Engineer: The target is a DUF4397 domain-containing protein from Parapedobacter. The site is a patch of strands and neighbouring loops, and the binder is a nanobody.

Target: MKKLMLLMLGGAMVATSAVAKEPQTQTAAKPDETALNKAYDEKMDAAALANGTLWGISNLSVGVYITAINTSTSQTYNLVVPANSTGAPSVSLPTGTYDISVSTSSVFANIYISDDDDSYTVNNVYYHTFYNITISNIAATVVAVSYP

Starting binder: QVQLQESGGGLVQAGGSLRLSCAASGHTSSIKATGWFRQAPGKEREFVGAIIWRVGVTSYADSVKDRFTISRDNAKNTVYLEMNNLKPEDTAVYYCAARTKFTGGFPDEDAYDYWGQGTQVTVSS

The predicted pose of the binder on its target:
């Protein structure tokens, strides 16, 4: 018997089913361990496709705080770019439309954001909200921050 | 389409400095970022650093942060890699690359659409 432990691969298995031996109605393949494993795999695959990446980069000597709020669900995701960062921290979040707020620790900055199709820059602010930004699974949404 | 041309490589003593240039021509308005990569003999190519064109934000590999600086001259469509306090382990062929989308992180070579031919930097003891 194949093990029901698909590693997806880690998600929950729902109960097996069906179908013992049937007379005639029992000719259906049980929605049995095989069907459950397939549904489990498809759920995990769909979840992977349902996520995009929000990416933050900053050349500031202070922290940058990024908050993405899904406009449909109000689910909130946070990303911090540490002071004096030389890297590009990221967060995974469901694809969709977000309002993305950026705070630069009261330090005036230029803030850039890019998604699949569009990019925007706002200059000389220490806080800004970009409305209706797409998080997709095609390209990362990037917030980048520099001194004016 | 975009063409990239590196220049400025050469021989330098340890502790010295060198500035590489990456001149872009063609449809440069499509470029979102330039990356610098390097490949030492017998090693895989590795990320050095990158710059986002529109805002000038940079990111660096840990091995070169505090010694290398990437900058851009908007008027000339040219990106520079200023290398200071050079060490023998910095010896490599240096490549510039340009990307039009953020389909992967800065180190992801597959996310770069256009590549220069490379310039040799040799740091002697």
């Amino acid at each position: 018997m194949k093990k029901l432990m698909l590693l997806m691969l880690g998600g929950a298995m729902v109960a097996t089913s069906a179908v013992a031996k049937e007379p005639q109605t029992q000719t259906a393949a049980k929605p049995d361990e095989t069907a459950l494993n397939k549904a489990y795999d498809e759920k995990m695959d769909a979840a992977a496709l349902a996520n995009g990446t929000l990416w933050g980069i900053s050349n500031l000597s202070v922290g940058v705080y990024i908050t993405a709020i899904n406009t449909s669900t109000s689910q909130t995701y946070n990303l911090v770019v540490p002071a004096n960062s030389t890297g590009a921290p990221s967060v995974s979040l469901p694809t969709g439309t977000y309002d993305i707020s950026v705070s630069t620790s009261s330090v005036f900055a230029n803030i850039y954001i890019s998604d699949d199709d569009d990019s925007y820059t706002v200059n000389n602010v220490y806080y800004h909200t970009f409305y209706n930004i797409t998080i997709s699974n095609i390209a990362a949404t990037v917030v980048a921050v520099s001194y004016p | 389409q975009v063409q990239l041309q590196e220049s400025g490589g050469g021989l330098v003593q340890a502790g010295g400095s060198l500035r590489l240039s990456c001149a872009a021509s063609g449809h440069t308005s499509s470029i979102k970022a330039t990356g610098w990569f390097r490949q030492a003999p017998g090693k895989e190519r590795e990320f050095v650093g990158a710059i986002i064109w529109r805002v000038g934000v940079t990111s660096y590999a840990d091995s070169v942060k505090d010694r290398f600086t990437i900058s851009r001259d908007n008027a000339k469509n040219t990106v520079y890699l200023e290398m200071n306090n050079l060490k023998p382990e910095d010896t490599a062929v240096y490549y510039c690359a340009a990307r039009t989308k953020f389909t992967g992180g800065f180190p992801d070579e597959d996310a770069y659409d256009y590549w220069g031919q490379g310039t040799q930097v040799t740091v002697s003891s």

How do they meet?

Analyst: Every structure and outcome here is a computed prediction, with nothing measured. Numbering runs sequentially along each chain, not by an antibody scheme. The binder's CDR2 lies against target Tyr112, Ile57 and Ala144 through Ser146. In CDR3, Phe102 rests on target Trp55, Ser114 and Val142, sharing a backbone hydrogen bond with Ala140.

Engineer: Does the binder's Phe102→Tyr variant lose affinity for the target?

Analyst: Yes, predicted affinity drops sharply, so we keep the starting design. The added hydroxyl may suit phenylalanine's largely nonpolar surroundings poorly, but this design has no reliable pose against which to check that.

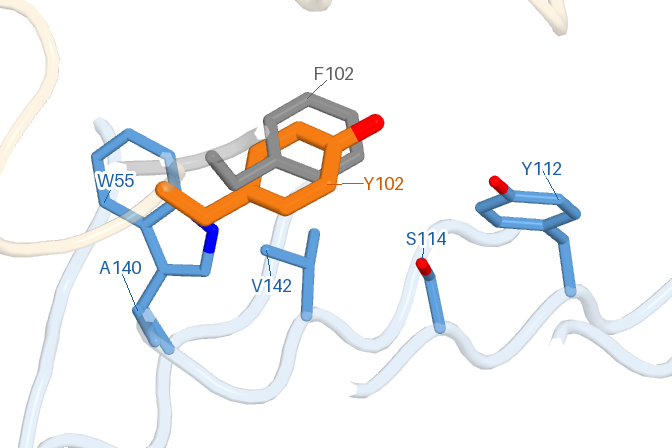
Phe102→Tyr, with the old side chain gray, the new one orange, and target residues including Trp55, Ser114 and Val142 blue. Each close-up shows one of several predicted models, with close polar atoms joined by dashes; some don't hold up in repeat predictions, and the text doesn't count them.

Engineer: Evaluate Gly105→Phe against the starting design.

Analyst: It is predicted to bind better, and becomes the best design so far. This CDR3 glycine only grazes target Trp55, whereas phenylalanine lies against both Trp55 and Ala88. Covering that nonpolar surface seems to outweigh a lost hydrogen bond between binder Arg54 and target Thr121.

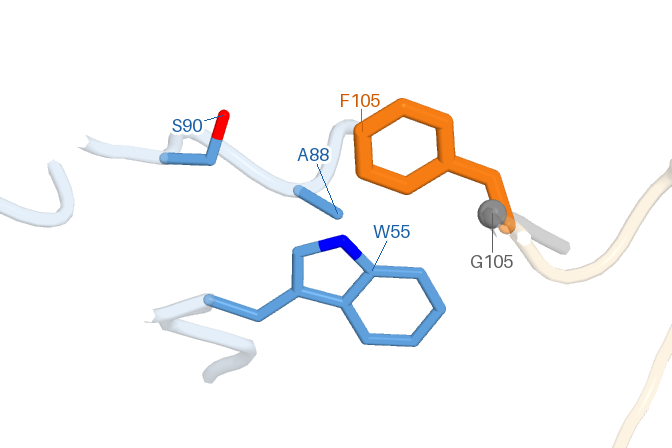
Gly105→Phe beside target Trp55, Ala88 and Ser90.

Engineer: With Phe105 carried forward, what happens to affinity when Thr100→Lys is introduced?

Analyst: Predicted affinity falls steeply, and the edit is dropped. Neither residue at this CDR3 position steadily touches the target. Elsewhere, binder Lys101 trades a hydrogen bond for a salt bridge with target Asp116, while other contacts come and go. These mixed changes don't explain the fall.

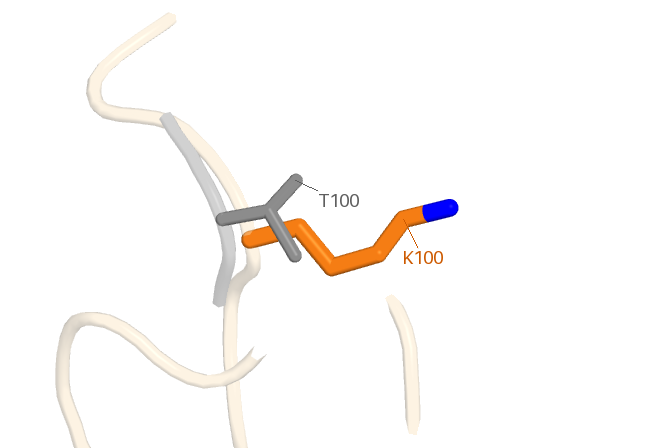
Thr100→Lys, with no target residue near enough to draw.

Engineer: If the best design so far acquires Val55→Ile, which way would binding move?

Analyst: It is expected to stay about flat, so valine is kept. Both CDR2 residues touch target Asn110 and Tyr112. The larger isoleucine also reaches target Ile111 and Ala144, but loses the backbone hydrogen bond to Ser146. Gains and losses, here and elsewhere, may cancel.

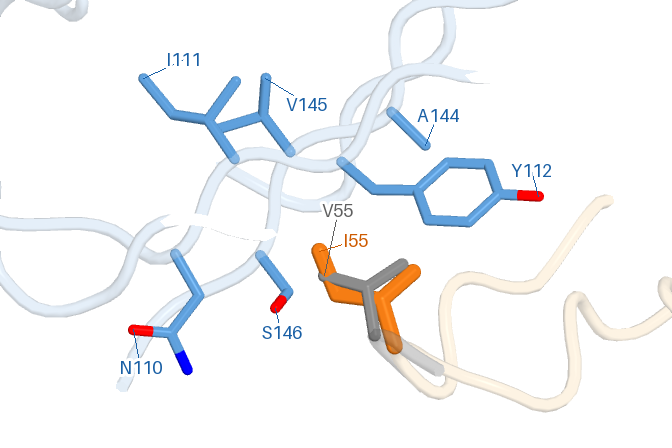
Val55→Ile among target Asn110, Ile111, Tyr112, Ala144 and Ser146.

Engineer: What is your verdict on Arg54→Lys: a help, a hindrance or neither?

Analyst: Neither, by prediction, and it isn't adopted. Like arginine at this CDR2 position, lysine leans on target Tyr112 and hydrogen-bonds to the side chain and backbone of Ser119. It gives up contact with target Tyr120, apparently at little cost.

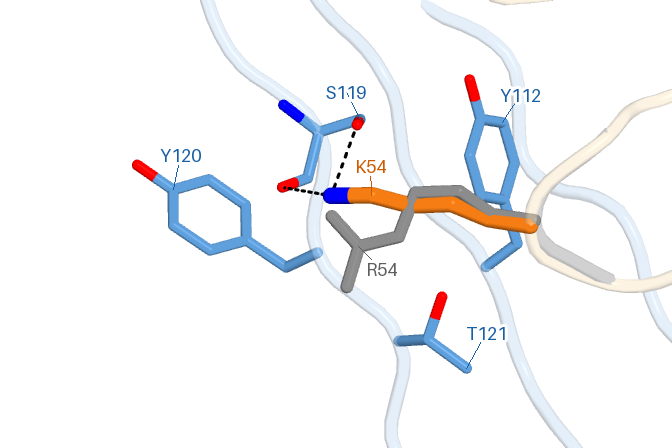
Arg54→Lys near target Tyr112, Ser119, Tyr120 and Thr121.

Engineer: Does the Val57→Ile design lose affinity?

Analyst: Yes, the computed loss is large, so valine remains. Either CDR2 residue touches the target's own Ile57 and Ala144 through Ser146. However, binder Val55 loses its contact with target Asn110 and its bond to Ser146, and binder Arg54 loses its bond to the target's Ser119 backbone. The extra carbon may crowd a snug fit and displace the loop.

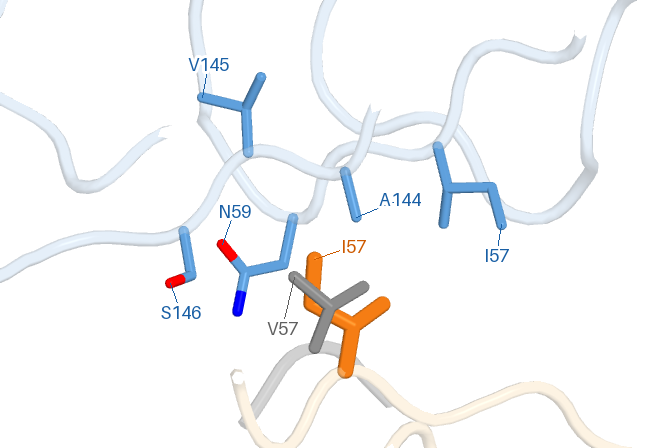
Binder Val57→Ile against target Ile57, Asn59 and Ala144 through Ser146.

Engineer: Evaluate Phe106→Glu against the best design so far.

Analyst: It is predicted to bind far worse, and is discarded. This CDR3 phenylalanine rests on target Ile57, while glutamate yields no dependable pose. A plausible reason is that a carboxylate is costly to take out of water and place against hydrocarbon.

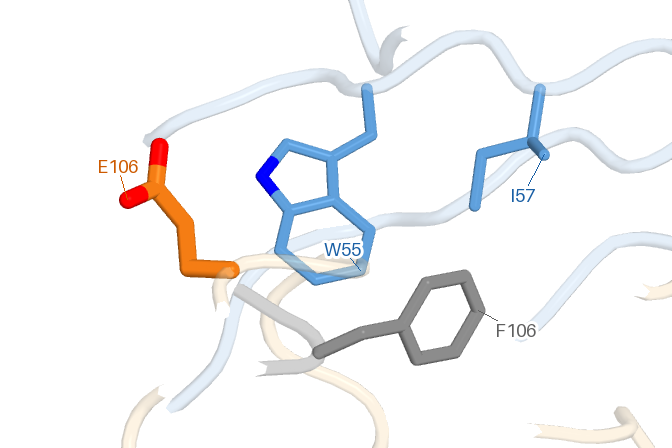
Phe106→Glu laid onto the earlier design's pose, beside target Trp55 and Ile57.

Engineer: What happens to affinity with Arg99→Lys?

Analyst: Modelled affinity falls a long way, so arginine stays. In CDR3, it just brushes target Trp55, and lysine makes no lasting contact. Despite gains elsewhere, binder Lys32 loses its hydrogen bonds to target Ser114 and Asp115, and binder Ile52 leaves target Tyr112. Arginine may support the loops in a way that charge alone cannot.

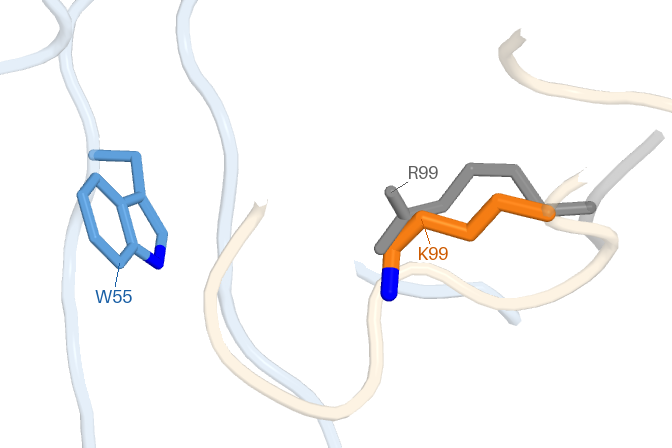
Arg99→Lys near target Trp55.

Engineer: Suppose the best design so far acquires Arg54→Ala. Where would binding go?

Analyst: Upward, the prediction says, making this the best design so far. Alanine still touches target Tyr112 but gives up Tyr120 and the bonds to Ser119, and binder Phe105 slips off target Ala88. Lost contacts don't explain a gain. Perhaps immobilizing and partly dehydrating a long, charged arginine or lysine costs more than its bonds repay.

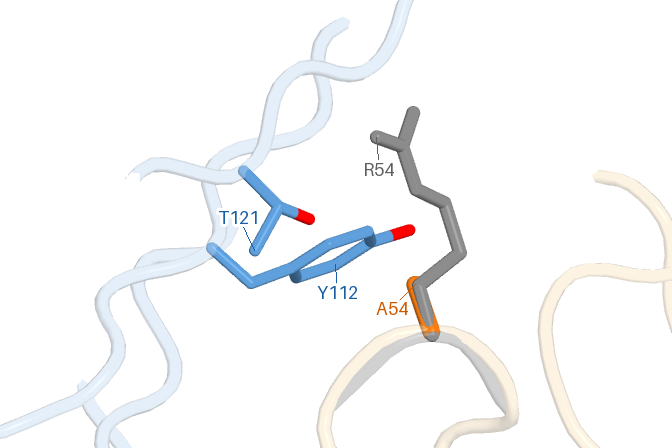
Arg54→Ala near target Tyr112 and Thr121, with the old binder laid onto the new pose.

Engineer: On top of Ala54 and Phe105, is Ser59→Tyr a help, a hindrance or neither?

Analyst: A predicted help, and it joins the best design so far. This CDR2 serine hardly reaches target Thr86, whereas tyrosine spreads across Ile57, Thr86 and Gly87. Binder Phe105 also regains target Ala88. The broad ring probably fills space between strand and loop that serine leaves open.

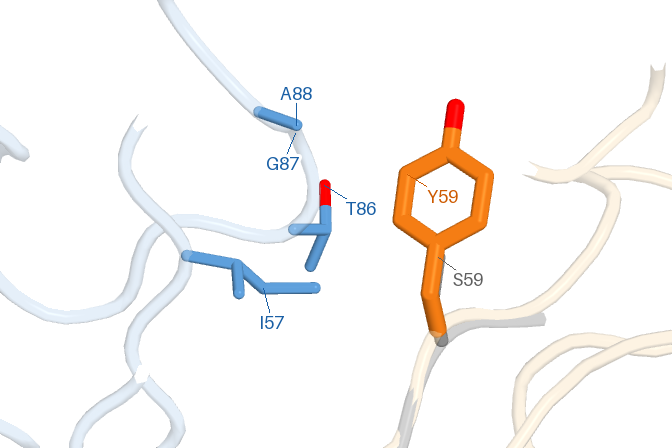
Ser59→Tyr beside target Ile57, Thr86, Gly87 and Ala88.

Engineer: Does that design lose affinity with Phe105→Tyr?

Analyst: Yes, a loss is expected, so phenylalanine is retained. Tyrosine keeps target Trp55 but loses Ala88. Although other contacts form, binder Phe102 and Phe106 both come off target Trp55, suggesting that the hydroxyl disturbs how the rings gather around it.

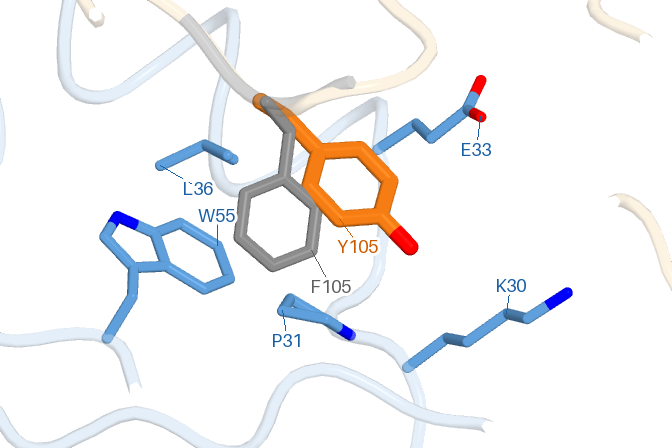
Phe105→Tyr near target Pro31, Glu33, Leu36 and Trp55, with the old binder laid onto the new pose.

Engineer: How does Thr103→Val compare with the best design so far?

Analyst: It is predicted to underperform, and is left out. Both CDR3 residues touch target Ala139, so the contacts offer no explanation. Their shapes are similar, which hints that threonine's hydroxyl is useful, perhaps in facing water.

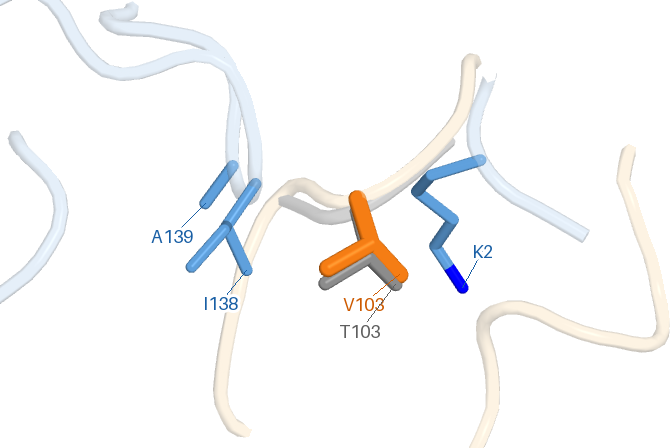
Thr103→Val near target Lys2, Ile138 and Ala139.

Engineer: What happens to affinity when Phe102→Tyr enters this later design?

Analyst: Computed affinity falls, and phenylalanine stays. This time there is a pose to inspect: tyrosine keeps the old contacts, and also touches and hydrogen-bonds to target Tyr112. The contacts alone don't account for the loss, but burying a hydroxyl may cost more than that bond returns.

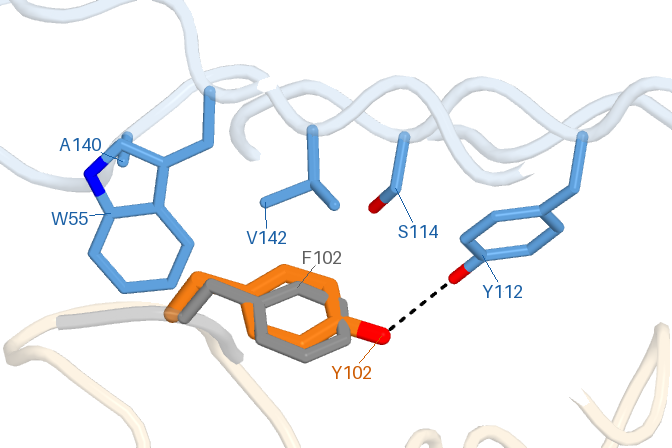
Phe102→Tyr among target Trp55, Tyr112, Ser114, Ala140 and Val142.

Engineer: If it acquires Phe102→Ala instead, which way would binding move?

Analyst: Far downward, by prediction, so the edit is rejected. Alanine loses target Trp55, Ser114, Val142 and the backbone bond with Ala140, touching Asp116 instead. The pose shifts, and binder Lys32 loses its hydrogen bonds. The ring appears to anchor the interface, with alanine too small to substitute and tyrosine perhaps too polar.

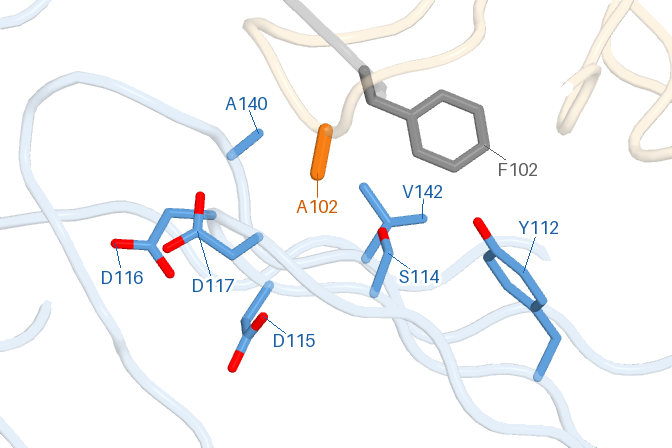
Phe102→Ala near target Ser114, Asp116, Ala140 and Val142.

Engineer: And your verdict on Ile52→Leu: help, hindrance or neither?

Analyst: A large predicted hindrance, so isoleucine remains. Both CDR2 residues touch target Tyr112. With leucine, though, binder Lys32, Tyr59 and Phe102 lose contact with target Asp115, Ile57 and Trp55, respectively. Moving the side chain's branch point may change how all the loops sit.

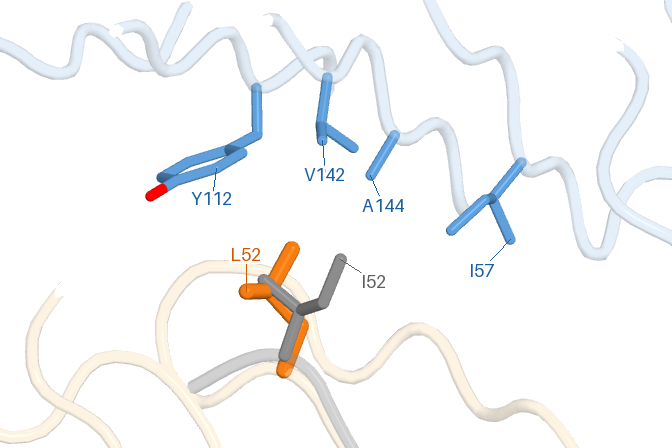
Ile52→Leu among target Ile57, Tyr112, Val142 and Ala144.

Engineer: Which design is best overall?

Analyst: The one carrying Arg54→Ala/Ser59→Tyr/Gly105→Phe. It is predicted to bind far better than the start, with a confidently modelled interface.

Final binder: QVQLQESGGGLVQAGGSLRLSCAASGHTSSIKATGWFRQAPGKEREFVGAIIWAVGVTYYADSVKDRFTISRDNAKNTVYLEMNNLKPEDTAVYYCAARTKFTGFFPDEDAYDYWGQGTQVTVSS

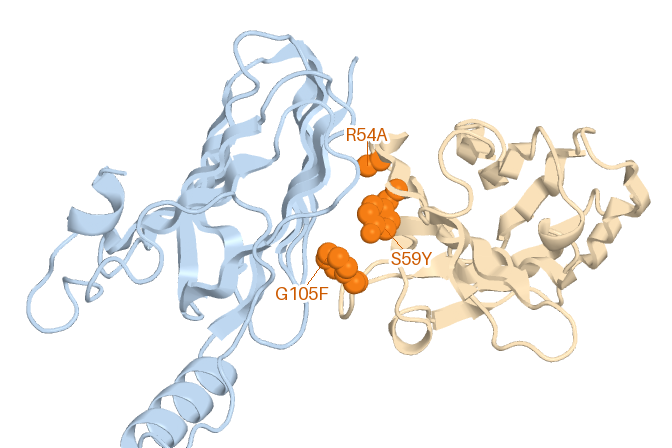
The final complex, with the target pale blue, the binder pale orange and the side chains from Arg54→Ala/Ser59→Tyr/Gly105→Phe as orange spheres.

Engineer: What does this target want from a binder?

Analyst: The predictions favor aromatic rings over its nonpolar patch. Binder Phe102, Phe105 and Phe106 gather around target Trp55, while binder Tyr59 and Phe106 cover target Ile57. In CDR2, they favor the particular shapes of Ile52 and Val57, accept valine or isoleucine at 55, and prefer alanine to a long, positive side chain at 54. Binder Lys32, Thr58 and Lys101 supply hydrogen bonds, though no edit tests them directly.

On the binder, the predictions argue against adding a hydroxyl at 102 or 105, removing the ring at 102, or putting glutamate at 106. They also favor keeping Arg99, Thr100 and Thr103, even though these touch the target little or not at all. A swap that looks conservative, or that adds a hydrogen bond, can still weaken predicted binding.